The target was 7,8-dihydroneopterin aldolase from unclassified Acidobacteriota.

Target sequence: MTDRVFVSGLELYCIIGVNDWERHVLQKVRIDLEMEADCRTAGASDSLAAALDYRAVAKHVQSLVEGSTYRLVEALAERLAAEVLAHFPAVSAVTVRVAKPGAVRFAEAVGVEIRRSREGGA

Starting nanobody, numbered sequentially along the chain: QVQLQESGGGLVQAGGSLRLSCKASGIFFRFTTDTWYRQAPGKERELVALIGRLGNTDTVDSVKGRFTISRDNVQNTVYLEMNNLKPEDTAVYYCNALRSRSGVHYWGQGTQVTVSS

Computed backbone of the complex, before any changes:
């Protein structure tokens, strides 16, 4: 049983995509995060200090995305997952969803969803 | 009324340096993602550099290591420092501000940079 803290629907602009036109147009991306972290202490104490700082997570993600020029949504997702785990020790695993709304005709969005945890291989 | 005004262009010899400025009125750069674009004669406009609202930057490969974008939120100005200029950098350079909440872009009128060999 693992509690999750989330940030849903973070809409940011960056350079993303492999096509020549995409290298010169800021495109909207939608970022969703689900972070596995123990919420029990914060819930029992009603203490801000015991809670995962989701505002700080969102700002870190914003900084990474808005200054980025990746070609693949997979690369952006990998970078975001790695940065969340590196900078927020309370997060044991993160699920990152990166979507490009309206990038494919007749689809609401296309993108990738990945999960990464601190439990790397041995 | 939002206005962006570029300055600092001109004629320079190859290997030289220029610093472009883009001063905004009617909008604050701390709330925008800002970019420099350029358009050479007979070519499509291309992105050169960008700076996010929180200060992260990137530049395109052709100018990486030579051009640096920066922003001064107190003076409400975005800069492009261009070093080791080459004739192929000759273009009109445009400043752009994107207000992310609205998706609205604002453009300057451009400044000419000419690099002689």
């Amino acid at each position: 049983m693992t509690d999750r803290v989330f940030v849903s629907g973070l809409e940011l602009y960056c350079i993303i995509g492999v096509n020549d036109w995409e290298r010169h147009v800021l495109q909207k991306v939608r970022i969703d995060l689900e972070m596995e972290a123990d919420c029990r202490t914060a819930g029992a104490s009603d203490s801000l200090a015991a809670a995962l700082d989701y505002r700080a997570v969102a700002k870190h993600v914003q900084s990474l995305v808005e200054g980025s020029t990746y070609r693949l949504v997979e690369a952006l997702a990998e970078r975001l997952a790695a940065e969340v785990l590196a900078h927020f020790p309370a997060v044991s695993a993160v699920t990152v969803r990166v979507a490009k709304p309206g990038a494919v005709r007749f689809a609401e969005a296309v993108g990738v969803e990945i999960r990464r945890s601190r439990e790397g291989g041995a | 009324q939002v206005q962006l005004q570029e300055s600092g262009g001109g004629l320079v010899q190859a290997g030289g340096s220029l610093r472009l400025s883009c001063k905004a009125s009617g909008i604050f750069f701390r709330f925008t993602t800002d970019t420099w674009y350029r358009q050479a004669p007979g070519k499509e406009r291309e992105l050169v550099a960008l700076i996010g609202r929180l200060g992260n930057t990137d530049t395109v490969d052709s100018v990486k290591g030579r051009f640096t974008i920066s922003r001064d939120n107190v003076q409400n100005t975005v800069y492009l420092e261009m070093n080791n200029l080459k004739p192929e950098d000759t273009a009109v350079y445009y400043c752009n501000a994107l207000r992310s909440r609205s998706g609205v872009h604002y453009w300057g009128q451009g400044t000419q940079v000419t690099v002689s060999s």

All structures and changes in binding described here were predicted by computation, and none was observed experimentally.

## Variant 1: L50A/G52L

L50A/G52L, in the binder's CDR2, was predicted to be very damaging. L50 had grazed target L26, E66, S68 and T69, and G52 had lain just beside E66. The variant could not be placed reliably on the target. Leucine may have crowded a space suited to glycine, although neither mutation was tested alone.

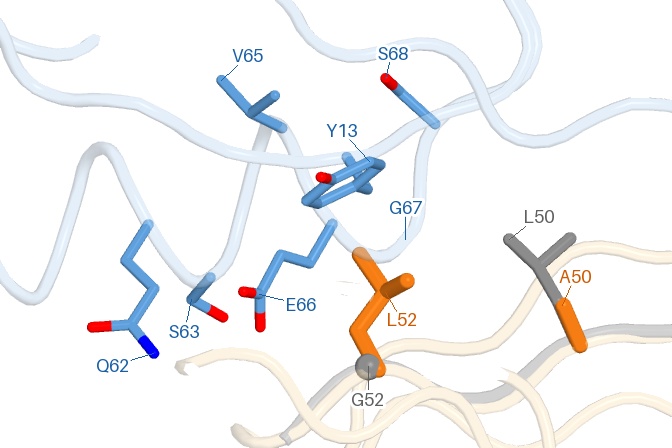
L50A/G52L laid onto the earlier pose near target Q62, S63 and E66, with old side chains in gray, new ones in orange and target residues in blue. Dashes in these pictures mark polar contacts in a single prediction; the text goes by what most predictions agree on, which may be fewer bonds.

## Variant 2: T35S/D58Y

T35S/D58Y ranked far lower than the starting design. In the binder, T35 of CDR1 had brushed target L26, while D58 of CDR2 had rested against loop residue T69 and hydrogen-bonded to it. No dependable complex emerged, leaving the cause unresolved.

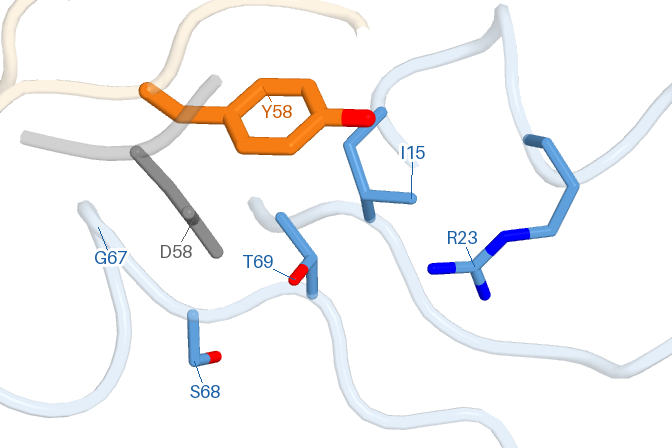
D58Y near target I15, G67 and T69.

## Variant 3: R53T/N56D

The CDR2 pair R53T/N56D was expected to hurt severely. Binder R53 had formed a salt bridge and a backbone hydrogen bond with target E66, and N56 had hydrogen-bonded to S63 on the same helix. The new binding mode was uncertain, but removing a positive charge and adding a negative one near a glutamate was plausibly unfavorable.

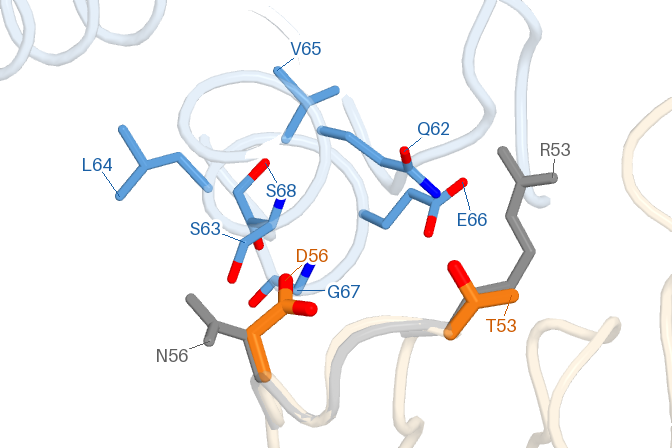
R53T/N56D laid onto the earlier pose beside target S63 and E66.

## Variant 4: G52N/D58L/L98V

G52N/D58L/L98V was predicted to be strongly harmful, and its pose was unresolved. It added bulk beside target E66, removed the side chain that hydrogen-bonded to T69, and shortened the CDR3 leucine that had lain against target Y13 and L26. Any of these could have contributed.

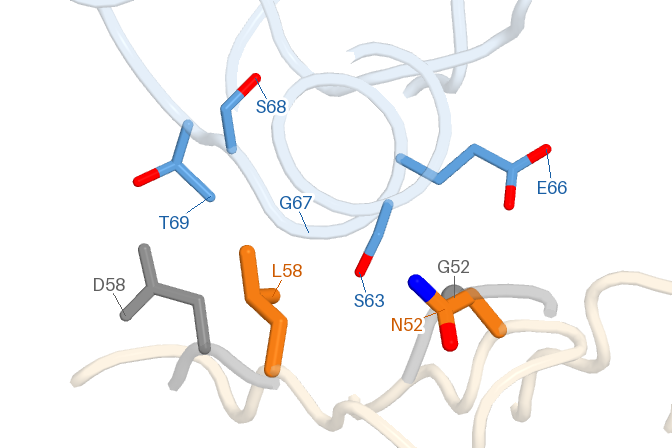
G52N/D58L near target E66, G67 and T69.

## Variant 5: L54G/N56P/S100Y

With L54G/N56P/S100Y, the design ranked much lower. Binder L54, in CDR2, had covered target K59, Q62 and S63, while S100 in CDR3 had only skimmed Y13 and E66. No trustworthy structure was obtained. Glycine could not supply leucine's nonpolar surface, and proline lacked the polar side chain with which N56 had engaged S63.

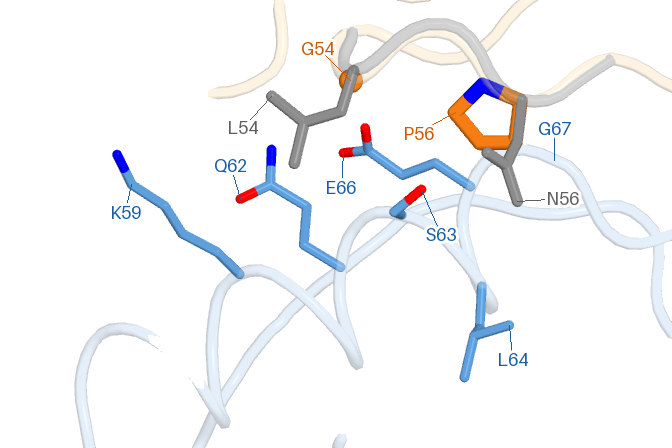
L54G/N56P laid onto the earlier pose along target K59, Q62 and S63.

## Variant 6: T35Y/G52N/L98I

T35Y/G52N/L98I was expected to hurt badly and gave no credible complex. It enlarged two binder residues at the margins of target L26 and E66 and reshaped the leucine against Y13 and L26. Crowding was possible, but the starting contacts did not identify a cause.

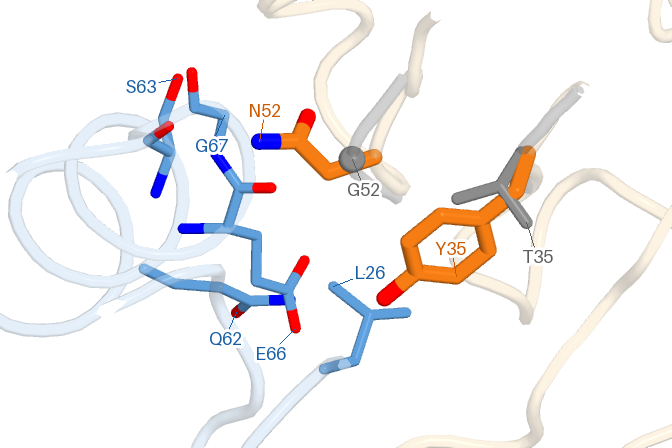
T35Y/G52N laid onto the earlier pose near target L26 and E66.

## Variant 7: T33Y/N56S

T33Y/N56S was predicted to be highly advantageous and became the current lead. In CDR1, T33 had scarcely reached target L26 and E66. Tyrosine lay against both of these and Y13, and hydrogen-bonded to E66 and the Y13 backbone. Its long ring and hydroxyl appeared to suit this partly nonpolar site between strand and helix.

S56 kept the hydrogen bonds to target S63 with less surface contact. Binder L54 gained a backbone hydrogen bond to E66, while packing of binder E46 against H24 and of R53 against E66 was lost. The tyrosine was the likelier source of the gain, though it was not isolated.

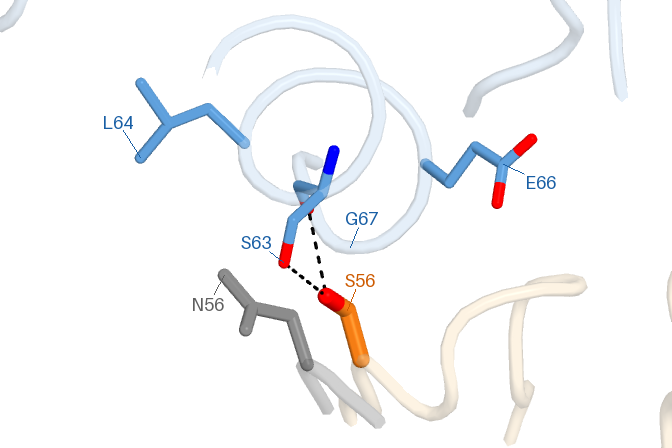
N56S beside target S63, E66 and G67.

## Variant 8: S56A/S100Y

S56A/S100Y ranked lower than the current lead. Lacking a hydroxyl, A56 lost both hydrogen bonds to target S63 and only grazed S63 and G67. At binder position 100, tyrosine made less contact with target Y13 than serine had, despite its size. Both losses probably mattered.

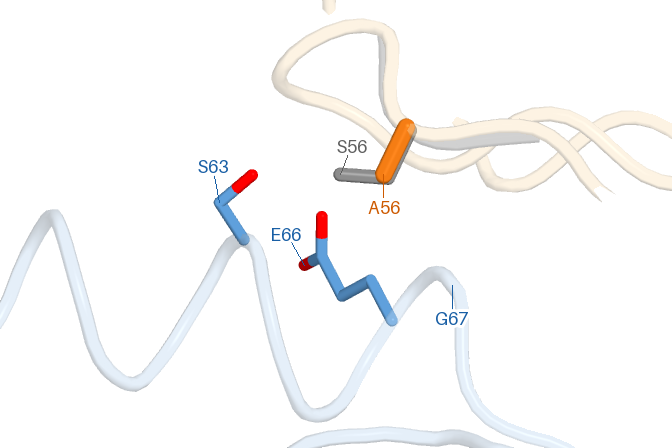
S56A near target S63 and G67.

## Variant 9: R53I/S102T/H105E

R53I/S102T/H105E was predicted to be severely damaging, with no reliable pose. Binder S102 and H105, in CDR3, had made no persistent target contact. Suspicion therefore fell on R53I, since isoleucine could offer target E66 neither a salt bridge nor a polar side chain.

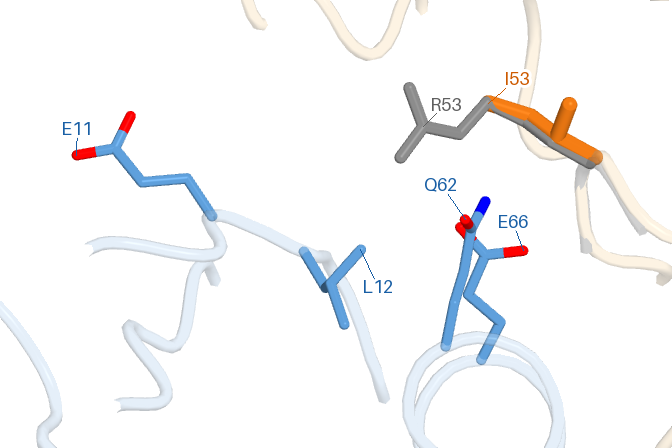
R53I laid onto the earlier pose near target E11, Q62 and E66.

## Variant 10: Y33P/L54M/D58Y

Y33P/L54M/D58Y ranked far below the current lead and could not be positioned with confidence. Proline removed the ring and hydroxyl that had engaged target Y13, L26 and E66, a plausible major loss. The accompanying changes against the target helix and T69 could not be judged separately.

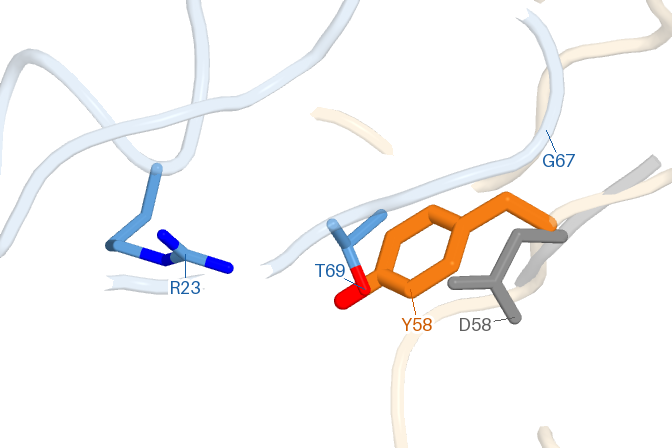
D58Y laid onto the earlier pose near target R23, G67 and T69.

## Variant 11: L50V/G52L/D58N

The CDR2 combination L50V/G52L/D58N was expected to hurt greatly. L50 had lightly touched target I15, E66, G67 and T69, and D58 had hydrogen-bonded to T69. The complex was again unresolved. The recurring replacement of binder G52 suggested that there was little room beside target E66.

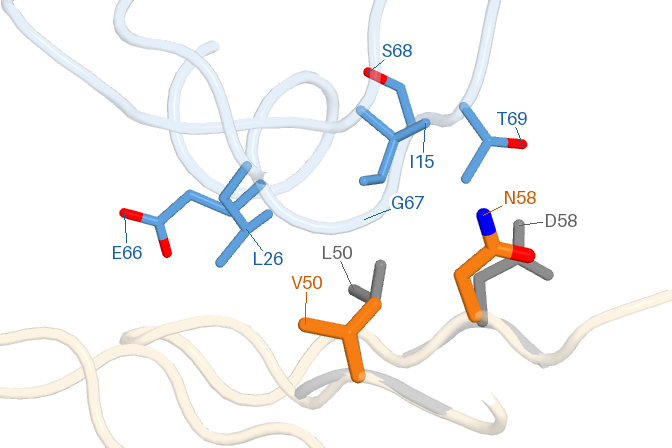
L50V/D58N laid onto the earlier pose near target I15, E66 and T69.

## Variant 12: L54Y/L98D

L54Y/L98D was predicted to be very harmful, and no convincing pose was found. It put a larger ring against target K59, Q62 and S63, and a carboxylate where leucine had met Y13 and L26. Burying a charge on that largely nonpolar patch would probably have been costly.

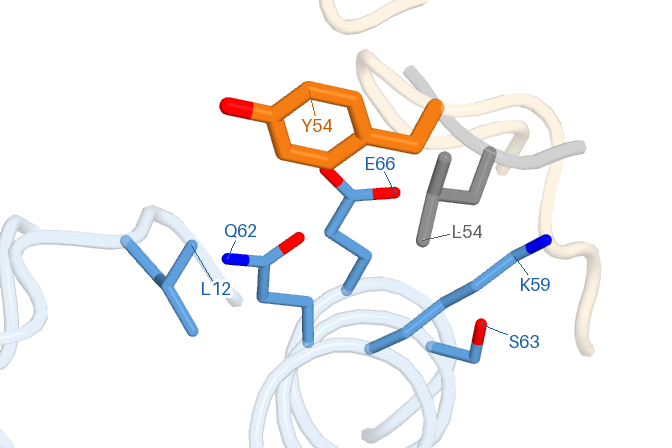
L54Y near target K59, Q62, S63 and E66.

## Variant 13: D34T/D58Y/S100P

D34T/D58Y/S100P was expected to help and was carried forward as the current lead. P100 stayed against target Y13 and added a backbone hydrogen bond to it, perhaps because proline stiffened CDR3 in a suitable shape. Y58 retained contact with T69 without the hydrogen bond, and CDR1 position 34 stayed clear of the target. Contact with target I15 passed from binder L47 to L50.

No mutation could take sole credit, but D58Y was evidently compatible with a higher rank, which pointed to its companions or background in variants 2 and 10.

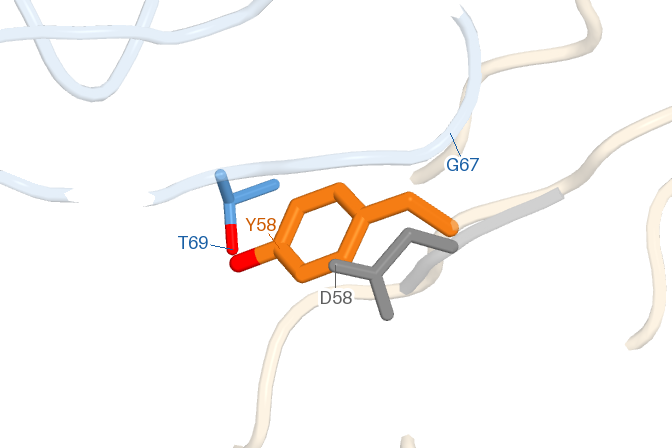
D58Y beside target G67 and T69.

## Variant 14: Y33I/P100S

Y33I/P100S was predicted to be harmful. Isoleucine still met target Y13, L26 and E66 but made neither of tyrosine's hydrogen bonds. S100 lost the backbone bond to Y13 and only brushed Y13 and E66, and binder L54 lost its bond to E66. Nonpolar contact alone seemed insufficient here.

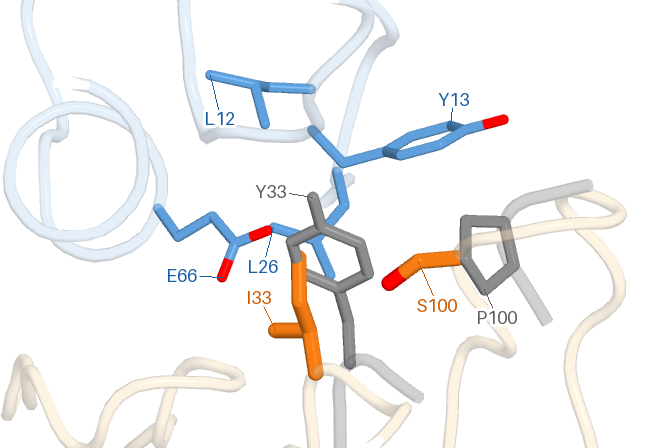
Y33I/P100S near target Y13, L26 and E66.

## Variant 15: R53T/L54F/S56G

R53T/L54F/S56G, all in CDR2, ranked lower. T53 exchanged the salt bridge to target E66 for a hydrogen bond. F54 lay against L12, Q62 and E66, leaving K59 and S63, while G56 gave up the bonds to S63. Binder G55 and G56 both gained backbone hydrogen bonds to E66, but these apparently did not make up for the losses.

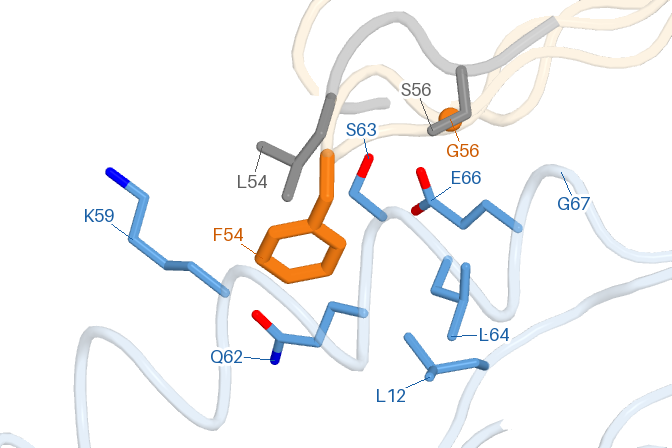
L54F/S56G near target L12, Q62, S63 and E66.

## Variant 16: Y33M/L98V

Y33M/L98V was expected to hurt substantially. Methionine preserved contact with target Y13, L26 and E66 without hydrogen bonding, and the shorter V98 lost Y13 and hardly reached L26. Binder L54 also lost its bond to E66, R53 settled against E66, and L47 replaced L50 at I15. Thinning both contacts with the Y13/L26 patch probably explained the large drop.

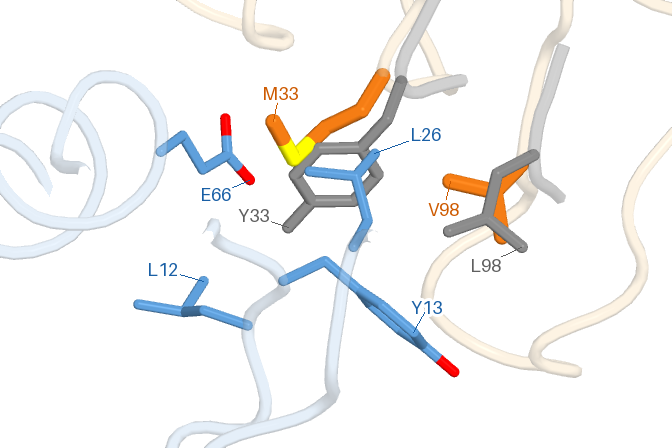
Y33M/L98V near target Y13, L26 and E66.

## Variant 17: Y33F/T35R

The CDR1 pair Y33F/T35R ranked far lower and had no dependable pose. Phenylalanine lacked the hydroxyl available for bonding to target Y13 and E66, while arginine brought a long, charged side chain next to L26. The penalty could not be assigned to the hydroxyl alone.

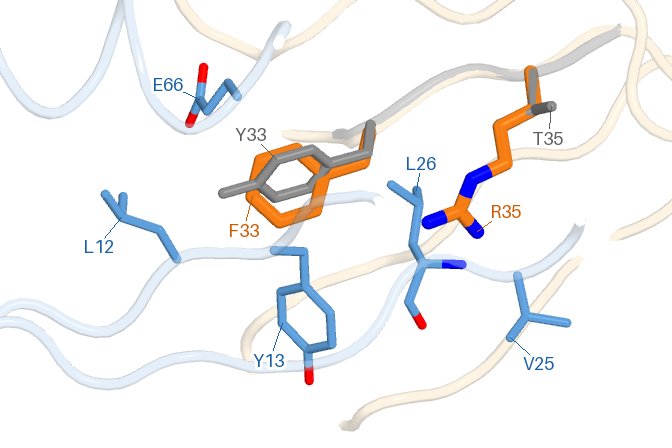
Y33F/T35R laid onto the earlier pose near target Y13, L26 and E66.

## Variant 18: L50G/V104A

L50G/V104A was predicted to be helpful and became the current lead. G50 relinquished target I15, but binder Y58 now lay against I15 and G67 as well as T69. Removing the leucine may have made room for this ring, which was absent when position 50 was shortened in variants 1 and 11. CDR3 position 104 made no lasting contact before or after, though an indirect effect remained possible.

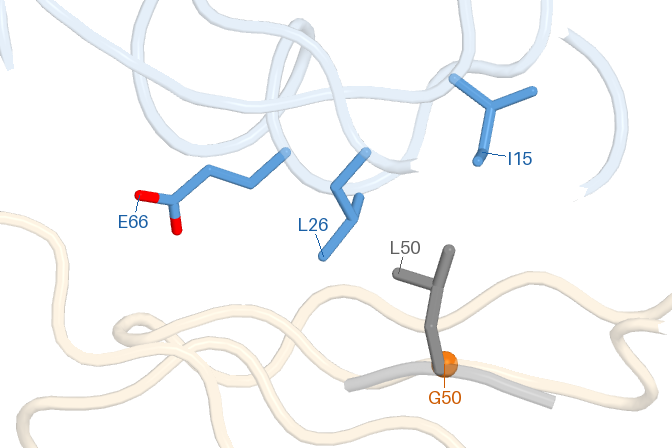
L50G near target I15, L26 and E66.

## Variant 19: Y33R/S56L

Y33R/S56L was predicted to be highly damaging, and its placement was uncertain. Arginine might have paired with target E66, but was probably a poor substitute for a ring against Y13 and L26. Leucine could not reproduce serine's side-chain hydrogen bonding at S63.

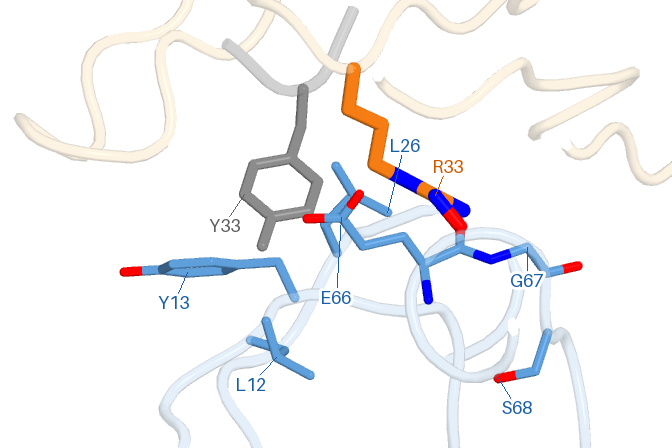
Y33R laid near target Y13, L26 and E66.

## What the predictions favored

Variant 18 was the best design overall. It carried T33Y/D34T/L50G/N56S/D58Y/S100P/V104A, ranked far higher than the start and had a confidently modelled interface.

Final sequence: QVQLQESGGGLVQAGGSLRLSCKASGIFFRFTYTTWYRQAPGKERELVAGIGRLGSTYTVDSVKGRFTISRDNVQNTVYLEMNNLKPEDTAVYYCNALRPRSGAHYWGQGTQVTVSS

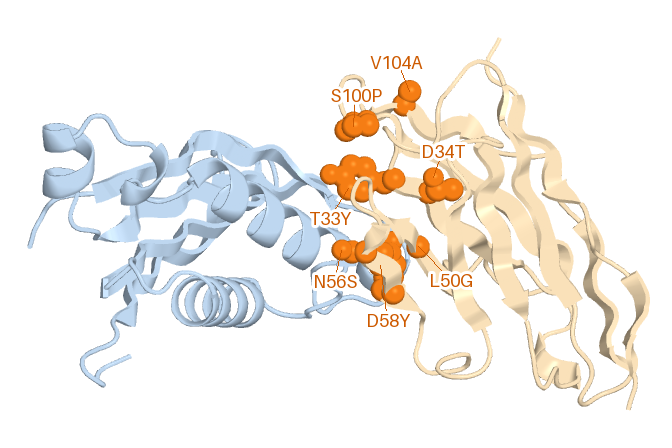
The final complex, with the target in pale blue, the binder in pale orange and side chains that differ from the start as orange spheres.

The predictions favored a binder that covered target Y13 and L26 with nonpolar surface while giving E66 and S63 polar partners. Tyrosine at binder position 33 linked these regions through its ring and hydroxyl, supported by leucine at 98 and proline at 100. Along the target helix, the preferred residues were a positively charged arginine at 53 for E66, leucine at 54 for K59, Q62 and S63, and a small, polar serine at 56 for S63. Tyrosine at 58, with glycine at 50, covered I15, G67 and T69. Framework residues Y37 and L47 held target H24 and were never varied.

The changes to avoid were replacing binder Y33, enlarging G52, removing the charge of R53, losing the hydrogen bonds from position 56, and substituting T35, L54 or L98. Because every variant combined mutations, these preferences remained inferences about individual positions.